The target of this minibinder was the bacterial tRNA threonylcarbamoyladenosine biosynthesis protein TsaE.

Target sequence: MEGSIFNYTPLNYINIMIFISRSEEETKDIARNFANNLSLGDVVILTGDLGSGKTTFAKGICSFFGIDESEVSSPSFTILNIYASEKIKIYHFDFYRIEKPDYSDVDSFLEFLYDEKVIKIVEWNKLELDPKFKVISVEIRHVSDNVREIEVLTLK

Starting binder sequence: MSDLPDLPDAISADVEFNDDGELFLRLILYRPDDGKYKKKEVTFTPDDDDVVDFGVDPEEFKEFYKALQDNKNNPKAIVEEIKEFLRKLLE

This is the structural model for those sequences.
Amino acid sequence: MEGSIFNYTPLNYINIMIFISRSEEETKDIARNFANNLSLGDVVILTGDLGSGKTTFAKGICSFFGIDESEVSSPSFTILNIYASEKIKIYHFDFYRIEKPDYSDVDSFLEFLYDEKVIKIVEWNKLELDPKFKVISVEIRHVSDNVREIEVLTLK
Amino acid sequence: MSDLPDLPDAISADVEFNDDGELFLRLILYRPDDGKYKKKEVTFTPDDDDVVDFGVDPEEFKEFYKALQDNKNNPKAIVEEIKEFLRKLLE
């Protein structure tokens, strides 16, 4: 894994949490519980195959903060969706379709990605992140038709 | 909430190395309670026999613990070892 957090400081602490979700609603419930621990500036990296439940998990995060779930969709083509409620603003990125970011666009992405007053949800992250941001990695793996394994990794 | 299966719906591992390079492992079992998780924490030290209470073979635990120590300078390898171990506990 080429996340920059592995390269700067000896790790003293690793937390890994694994949940078993048995429905779309359970995935959202897990995500809402997870969102309770987020602070402004945090970056959530979502990883998983198409159809694994990444957008469902994002809906759970957003709904915890009062954002209407119907507004939340994968930004595969837009690269960035911005959601807002009275409580908060969330930037939702999807880098799946980008093999190498266009250099003319890199500064635009970094500006939004490093906004300290916003929670970021990043699908298919391909950028090295500034170690000053708290980064939580969430991987969703298909187990069977209704069952998903959700792995949450926090490094310090 | 008492309707959970024999395996936990969620499990967590905290892994920490102190200044002397000693490894500390804490396993945390989470069970749902009215749509929220209540946790049951069990903390292990090296050579702790309490791993049997989680259904873990003491020899497999010793091998896991050694693998973490052997990879203390390789965070990616540590993460993969923990994931593999936790998946066994969930099955």

Both the structures and the changes in binding described here were computed, not measured at the bench.

The first substitution was F17M, on the binder's first strand. Against the reference, which was then the starting design, the F17M variant tied on predicted affinity. Phe17 had paired with the target through a backbone-backbone hydrogen bond with Asn12, and Met17 kept that bond. Neighbouring Glu16 also came to rest against the target's Tyr13. Because the recorded bond at position 17 does not involve the side chain, exchanging one hydrophobic group for another probably mattered little. The starting design remained the reference.

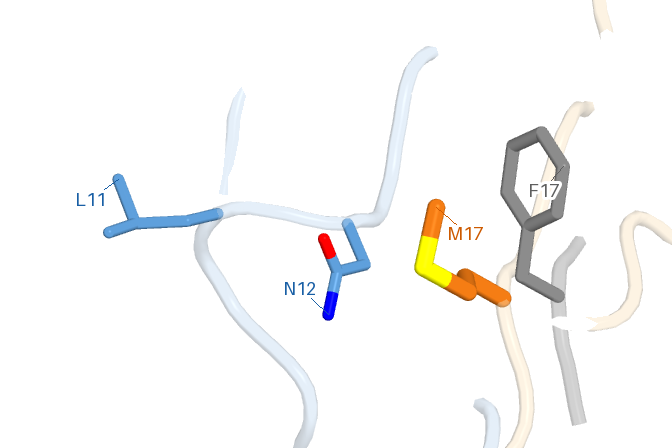
Close-up of F17M, with the old side chain in gray, the new one in orange and the target's Leu11 and Asn12 in blue. Throughout, dashed lines are the polar contacts of just the one model drawn; the description keeps to bonds found in a majority of the models.

The next variant carried P8V, in the loop just before the first strand. Under P8V, binding to the target was predicted to be unaffected. Pro8 had made no lasting contact with the target, whereas Val8 lay against Glu26 and Ile30 on a target helix. Elsewhere, the binder's Tyr30 lost its contact with the target's Met17. The new hydrophobic contact may have been offset by that loss. P8V was not carried forward.

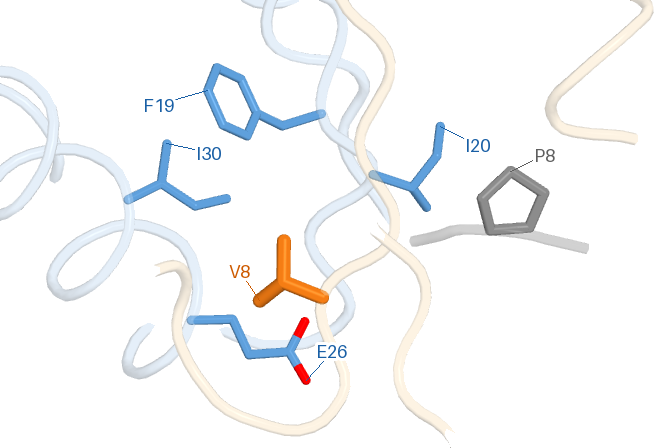
Close-up of P8V, with the old binder laid onto the new pose and the target's Phe19, Ile20, Glu26 and Ile30 drawn.

Position 17 was then revisited with F17L. The model suggested that F17L left affinity for the target where it was. Leu17 preserved the backbone-backbone hydrogen bond with Asn12, just as methionine had. Two contacts appeared elsewhere: the binder's Leu4 against Asn33, and its Ile82 against Ile14. Neither brought a predicted gain, and the result again fitted a position where the backbone counts for more than the exact hydrophobic side chain. The reference was unchanged.

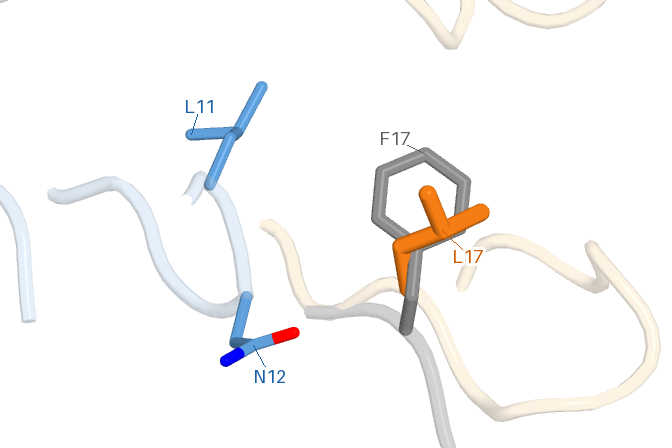
Close-up of F17L, with the target's Leu11 and Asn12 drawn.

K76W replaced a charged residue with a large aromatic one on the binder's second helix. With K76W engineered into the binder, the target was predicted to find it an unchanged partner. Lys76 had rested against the target's Met1, while Trp76 held no lasting contact at all. The lysine's single contact therefore seemed to contribute little, and the added aromatic surface found no partner in this model. Lys76 was kept.

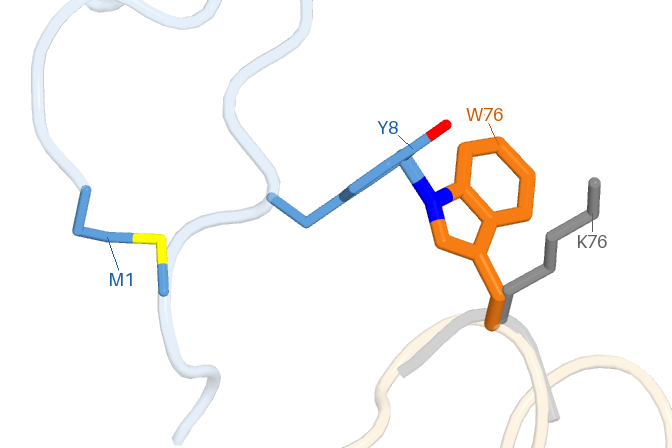
Close-up of K76W, with the target's Met1 and Tyr8 drawn.

Further along the same helix, K83L removed a positive charge. Against the reference, the K83L variant tied on predicted affinity. Lys83 had formed salt bridges with the target's Glu139 and Glu151 and had packed against Ile16 and Glu151. Leu83 gave up both salt bridges but touched Ile16, Ile18 and Glu151. Greater hydrophobic contact may have compensated for the lost charge pairing. The reference still carried Lys83.

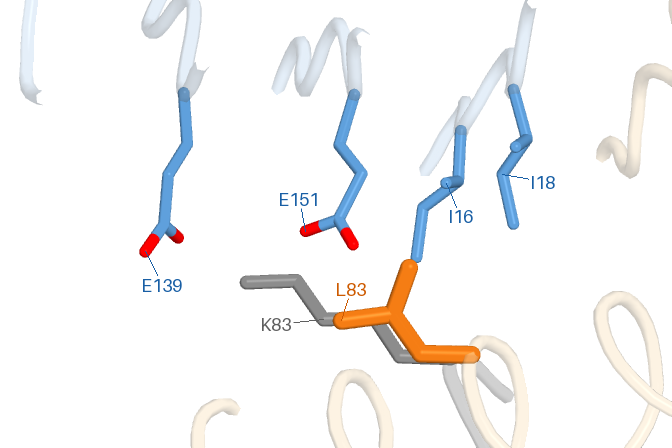
Close-up of K83L, with the target's Ile16, Ile18, Glu139 and Glu151 drawn.

V15F enlarged a side chain in the middle of the first strand. Under V15F, binding to the target was predicted to be worse. Val15 had shared a backbone-backbone hydrogen bond with Ile14, and Phe15 retained it while also packing against Ile14. The added contact was thus no benefit overall. One possible reason is that the bulkier aromatic ring was harder to accommodate beside the target strand, although the contacts alone do not show this. Val15 was retained.

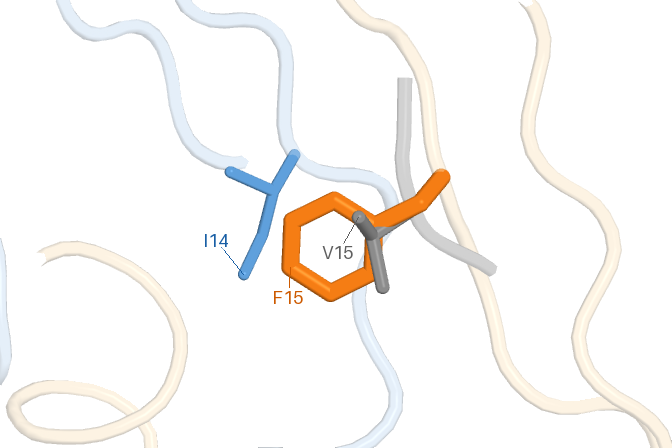
Close-up of V15F, with the target's Ile14 drawn.

The following variant combined A13E, on the first strand, with P75I, near the start of the second helix. The model suggested that A13E with P75I left affinity for the target lower than before. Glu13 maintained the backbone-backbone hydrogen bond that Ala13 had made with Ile16. Pro75 had covered Phe6 and Leu11, whereas Ile75 touched Leu155 instead. Contacts from Val79 to Ile14 and from Lys83 to Ile16 also disappeared. This thinning of the hydrophobic contacts may explain the decline, but the pair does not reveal which substitution was responsible. Neither was adopted.

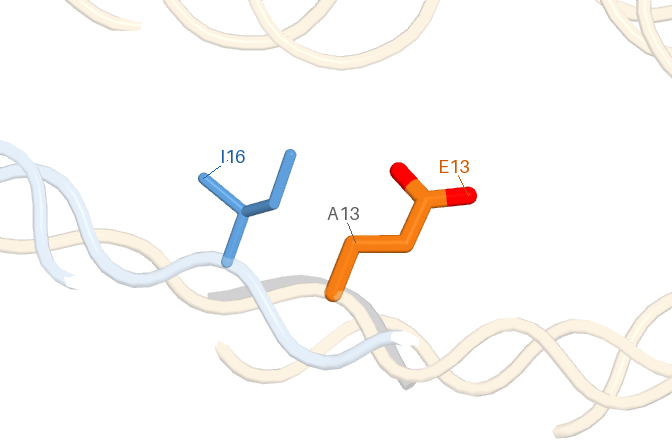
Close-up of A13E from the paired variant, with the target's Ile16 drawn.

I11Y and V79A were also tried together, the first on the strand and the second on the facing helix. With both engineered into the binder, the target was predicted to find it an unchanged partner. Tyr11 kept the backbone-backbone hydrogen bond of Ile11 with Ile18. Val79 had packed against Ile14, Ile16 and Leu153, but the smaller Ala79 made only slight contact with the two isoleucines. New contacts from Pro8 to Glu26 and from Ile82 to Ile14 may have made up for that loss. The individual effects could not be separated, and the reference stood.

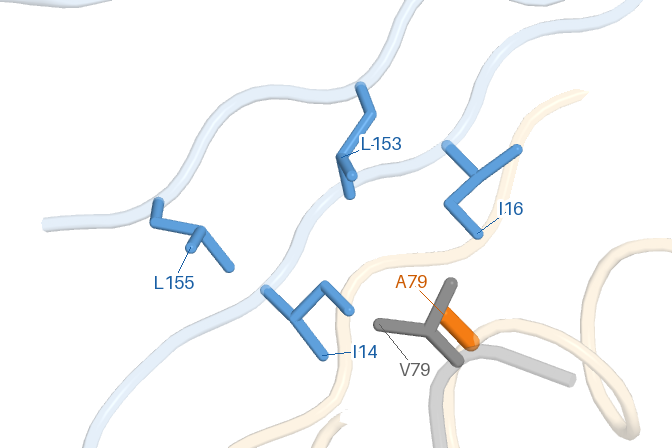
Close-up of V79A from the paired variant, with the target's Ile14, Ile16, Leu153 and Leu155 drawn.

A13E returned in a different pair, this time with L86F on the second helix. Against the reference, the A13E and L86F variant lost heavily on predicted affinity. In the reference, Ala13 had its backbone-backbone hydrogen bond with Ile16, and Leu86 packed against Ile16 and Ile18. The model could not place the altered binder on the target with confidence, so its new contacts could not be interpreted. A charged group on the strand and a bulkier one on the helix may each have disturbed the fit, but their shares remain unknown. Both original residues stayed.

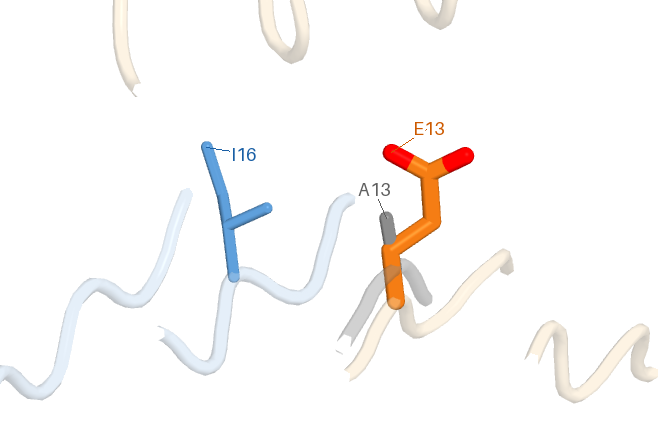
Close-up of A13E from the pair with L86F, with the target's Ile16 drawn.

K83R kept the positive charge at position 83 but changed the group that carried it. Under K83R, binding to the target was predicted to be better. Lys83 had contacted Ile16 and Glu151 and bridged to both Glu139 and Glu151. Arg83 concentrated on Glu151, packing against it and forming a salt bridge, while the binder's Arg87 lost its own salt bridge with that residue. On contacts alone this was no clear gain, so the improvement is not explained by them. K83R was carried forward, and the reference now contained Arg83.

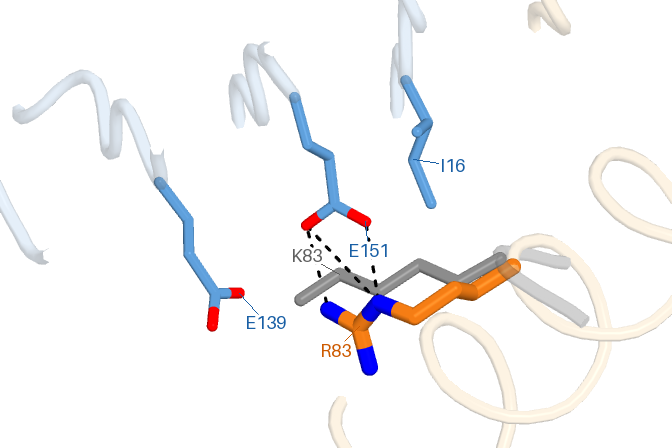
Close-up of K83R, with the target's Ile16, Glu139 and Glu151 drawn.

On this background, P8V was combined with Y37V, a substitution on the binder's third strand. The model suggested that P8V with Y37V left affinity for the target higher than before. Pro8 had lacked a lasting contact, while Val8 packed against Phe19 and Ile30. Neither Tyr37 in the reference nor Val37 in the variant held the target steadily. The binder's Asp3 gained a backbone hydrogen bond to Asn33, Leu4 met Phe19, and Pro5 met Asp29. This broader contact near the target helix may have helped. P8V alone had earlier tied, but on a different background, so the credit cannot be assigned to Y37V. Both substitutions joined the reference.

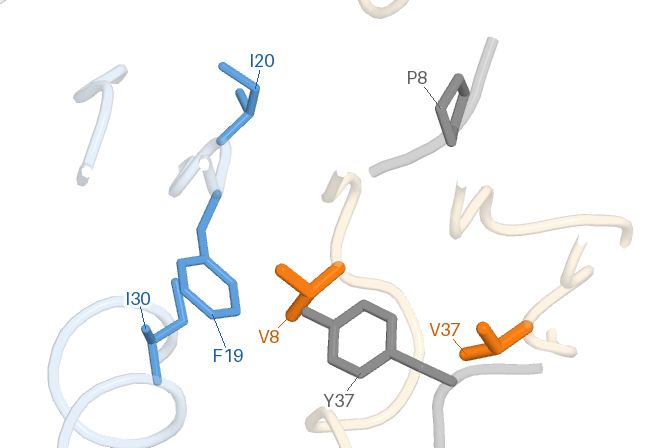
Close-up of P8V and Y37V, with the old binder laid onto the new pose and the target's Phe19, Ile20 and Ile30 drawn.

I11A then trimmed a strand side chain to a single methyl group. With I11A engineered into the binder, the target was predicted to find it a tighter partner. Ile11 and Ala11 made the same recorded contact, a backbone-backbone hydrogen bond with Ile18. The contacts therefore do not explain the gain, though they do show that the larger side chain was not needed for this pairing. I11A was carried forward, placing Ala11 in the reference.

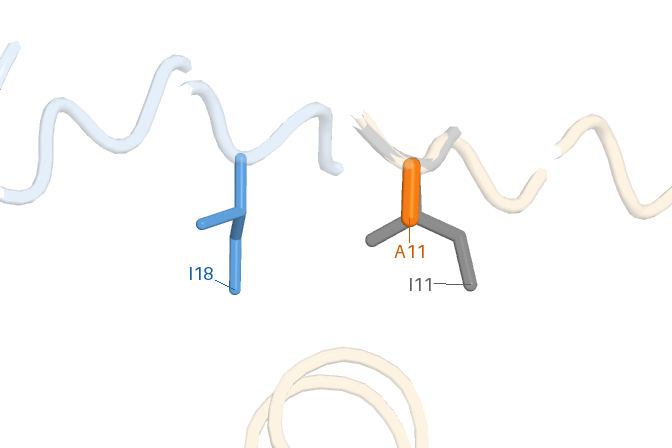
Close-up of I11A, with the target's Ile18 drawn.

A11E and R83E introduced acidic residues on the strand and the helix together. Against the reference, the A11E and R83E variant lost heavily on predicted affinity. Ala11 had paired with Ile18, but Glu11 paired with Ile20 and formed a salt bridge with Arg22 while lying near the like-charged Glu26. Arg83 had bridged to Glu151; Glu83 instead bridged to Arg141 and sat close to Glu149 and Glu151. Contacts made by Asp3, Tyr30 and Arg87 were also lost. Repulsion between acidic groups probably contributed, but the pair leaves each substitution's share unresolved. The reference kept Ala11 and Arg83.

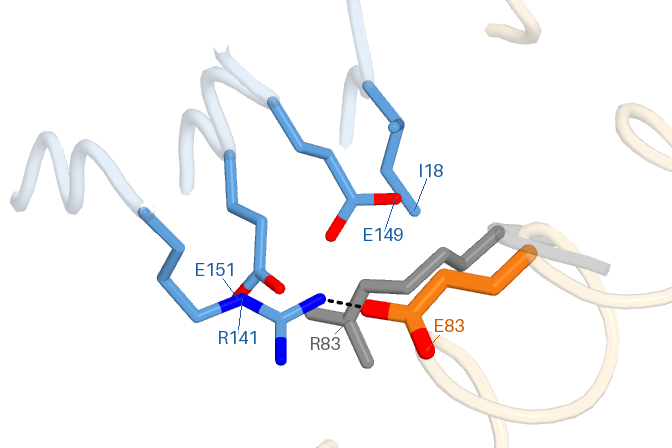
Close-up of R83E from the paired variant, with the old binder laid onto the new pose and the target's Ile18, Arg141, Glu149 and Glu151 drawn.

A10S made a small, polar change near the start of the first strand. Under A10S, binding to the target was predicted to be unaffected. Ser10 packed against Phe19 just as Ala10 had. Asp3 lost its backbone hydrogen bond to Asn33, and Tyr30 its contact with Met17, yet neither loss produced a clear predicted penalty. The similar size of the two side chains may explain why the local contact survived. Ala10 remained.

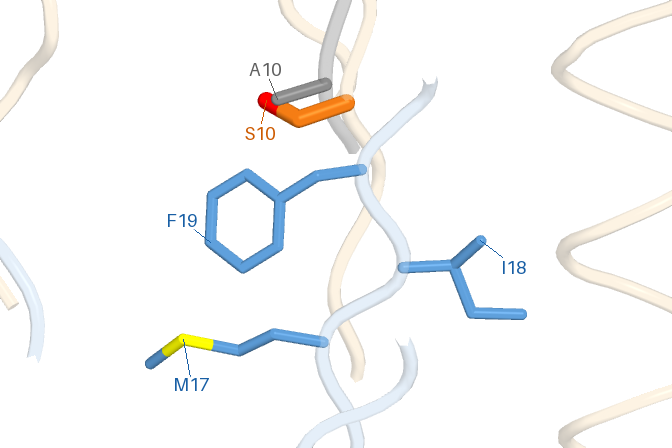
Close-up of A10S, with the target's Met17, Ile18 and Phe19 drawn.

K76W was tested again on the updated background. The model suggested that K76W left affinity for the target where it was. Lys76 now made only marginal contact with Glu2 and Phe6, whereas Trp76 packed against Leu153 and Leu155. The aromatic side chain had found hydrophobic partners this time, but without a predicted gain; the contacts do not show why. The reference retained Lys76.

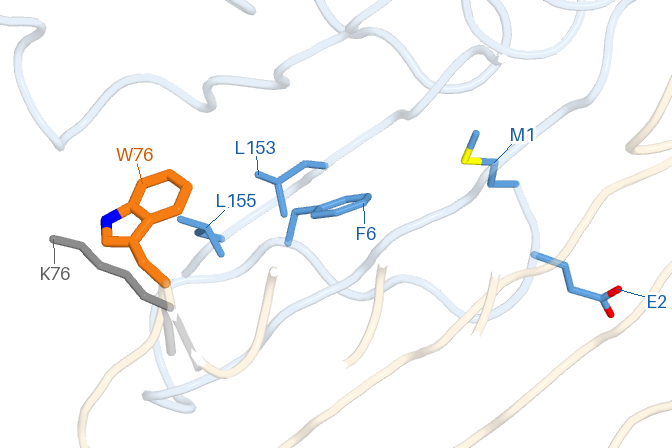
Close-up of K76W on the updated background, with the target's Met1, Glu2, Phe6, Leu153 and Leu155 drawn.

E60K reversed a charge on the binder's first helix. With E60K engineered into the binder, the target was predicted to find it an unchanged partner. Neither Glu60 nor Lys60 had a steady target contact, so the charge probably lay too far from the interface to matter. Glu60 was kept.

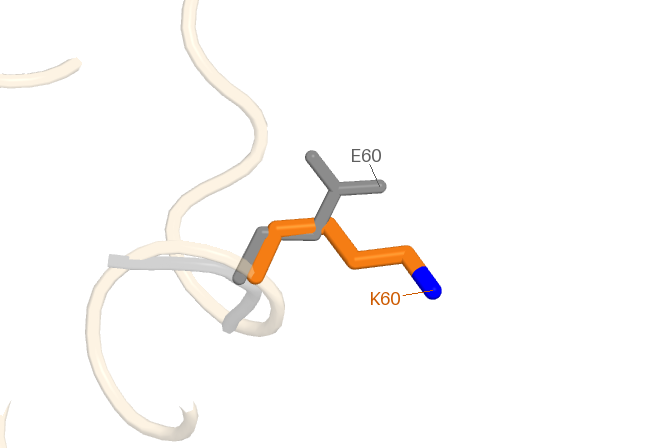
Close-up of E60K, with no target residue close enough to be drawn.

V8F and R83G were combined next, enlarging the loop side chain and removing the helix one. Against the reference, the V8F and R83G variant tied on predicted affinity. Val8 had packed against Ile30, while Phe8 reached Phe19, Asp29, Ile30 and Asn33. Gly83 lost the salt bridge of Arg83 with Glu151 and only grazed Ile16 and Ile18, but Arg87 took up a salt bridge with Glu151 and packed against Ile18. These gains may have balanced the loss, though neither substitution was isolated. Val8 and Arg83 remained in the reference.

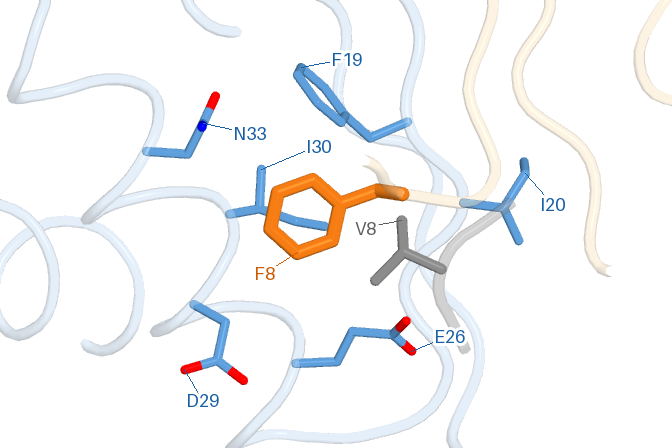
Close-up of V8F from the paired variant, with the target's Phe19, Ile20, Glu26, Asp29, Ile30 and Asn33 drawn.

V51I and V52T altered adjacent loop residues. Under V51I with V52T, binding to the target was predicted to be unaffected. None of the old or new side chains held a steady contact with the target, which probably explains the lack of response. Neither substitution was adopted.

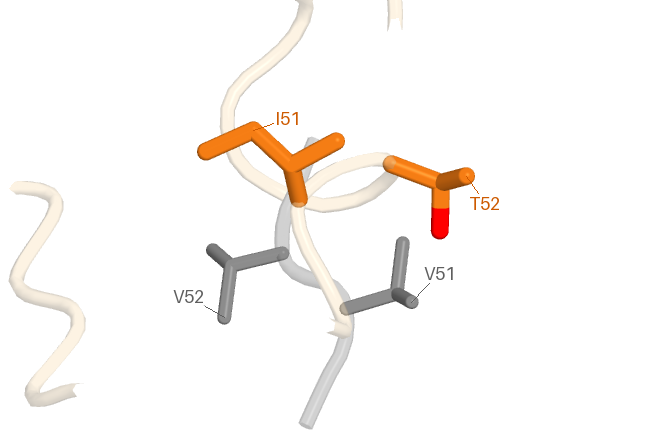
Close-up of V51I and V52T, with no target residue close enough to be drawn.

The best design overall was therefore the I11A variant, which also carried K83R, P8V and Y37V. Its predicted binding was far better than that of the starting design, and its modelled interface was confident.

Final binder sequence: MSDLPDLVDAASADVEFNDDGELFLRLILYRPDDGKVKKKEVTFTPDDDDVVDFGVDPEEFKEFYKALQDNKNNPKAIVEEIREFLRKLLE

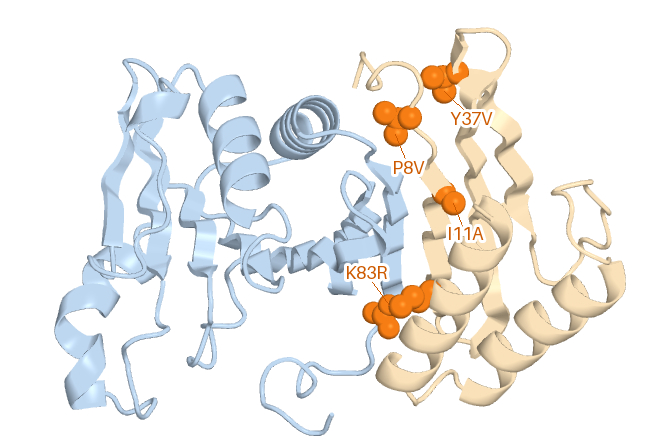
The whole final complex, with the target in pale blue, the binder in pale orange and the side chains that differ from the start shown as orange spheres.

Taken together, the predictions favor a binder that pairs a strand with the target's Asn12 to Ile20 segment and lays a largely hydrophobic helix face beside it. Along the binder strand, positions 9, 11, 13, 15 and 17 supply backbone hydrogen bonds. Alanine is favored at position 11, and Val15 over phenylalanine. Position 17 tolerates phenylalanine, methionine or leucine. Glutamate at position 13 or 11 is best avoided, with the caution that each appeared only in losing pairs.

On the helix, Pro75, Ile78, Val79, Ile82, Leu86 and Leu90 provide the hydrophobic contacts, although the tied pair containing V79A shows that some loss there may be tolerated. Position 83 favors arginine, beside Glu151, over lysine. Leucine matched lysine, and glycine tied with arginine only alongside V8F, so a positive charge there appears helpful rather than essential. Acidic residues facing Glu149 and Glu151 are a poor prospect, although R83E was tested only together with A11E. In the loop before the strand, a hydrophobic residue at position 8 can reach Ile30, and valine is the choice carried by the best design, but its separate contribution remains uncertain. Changes at positions 51, 52 and 60, away from the target, offered no predicted benefit.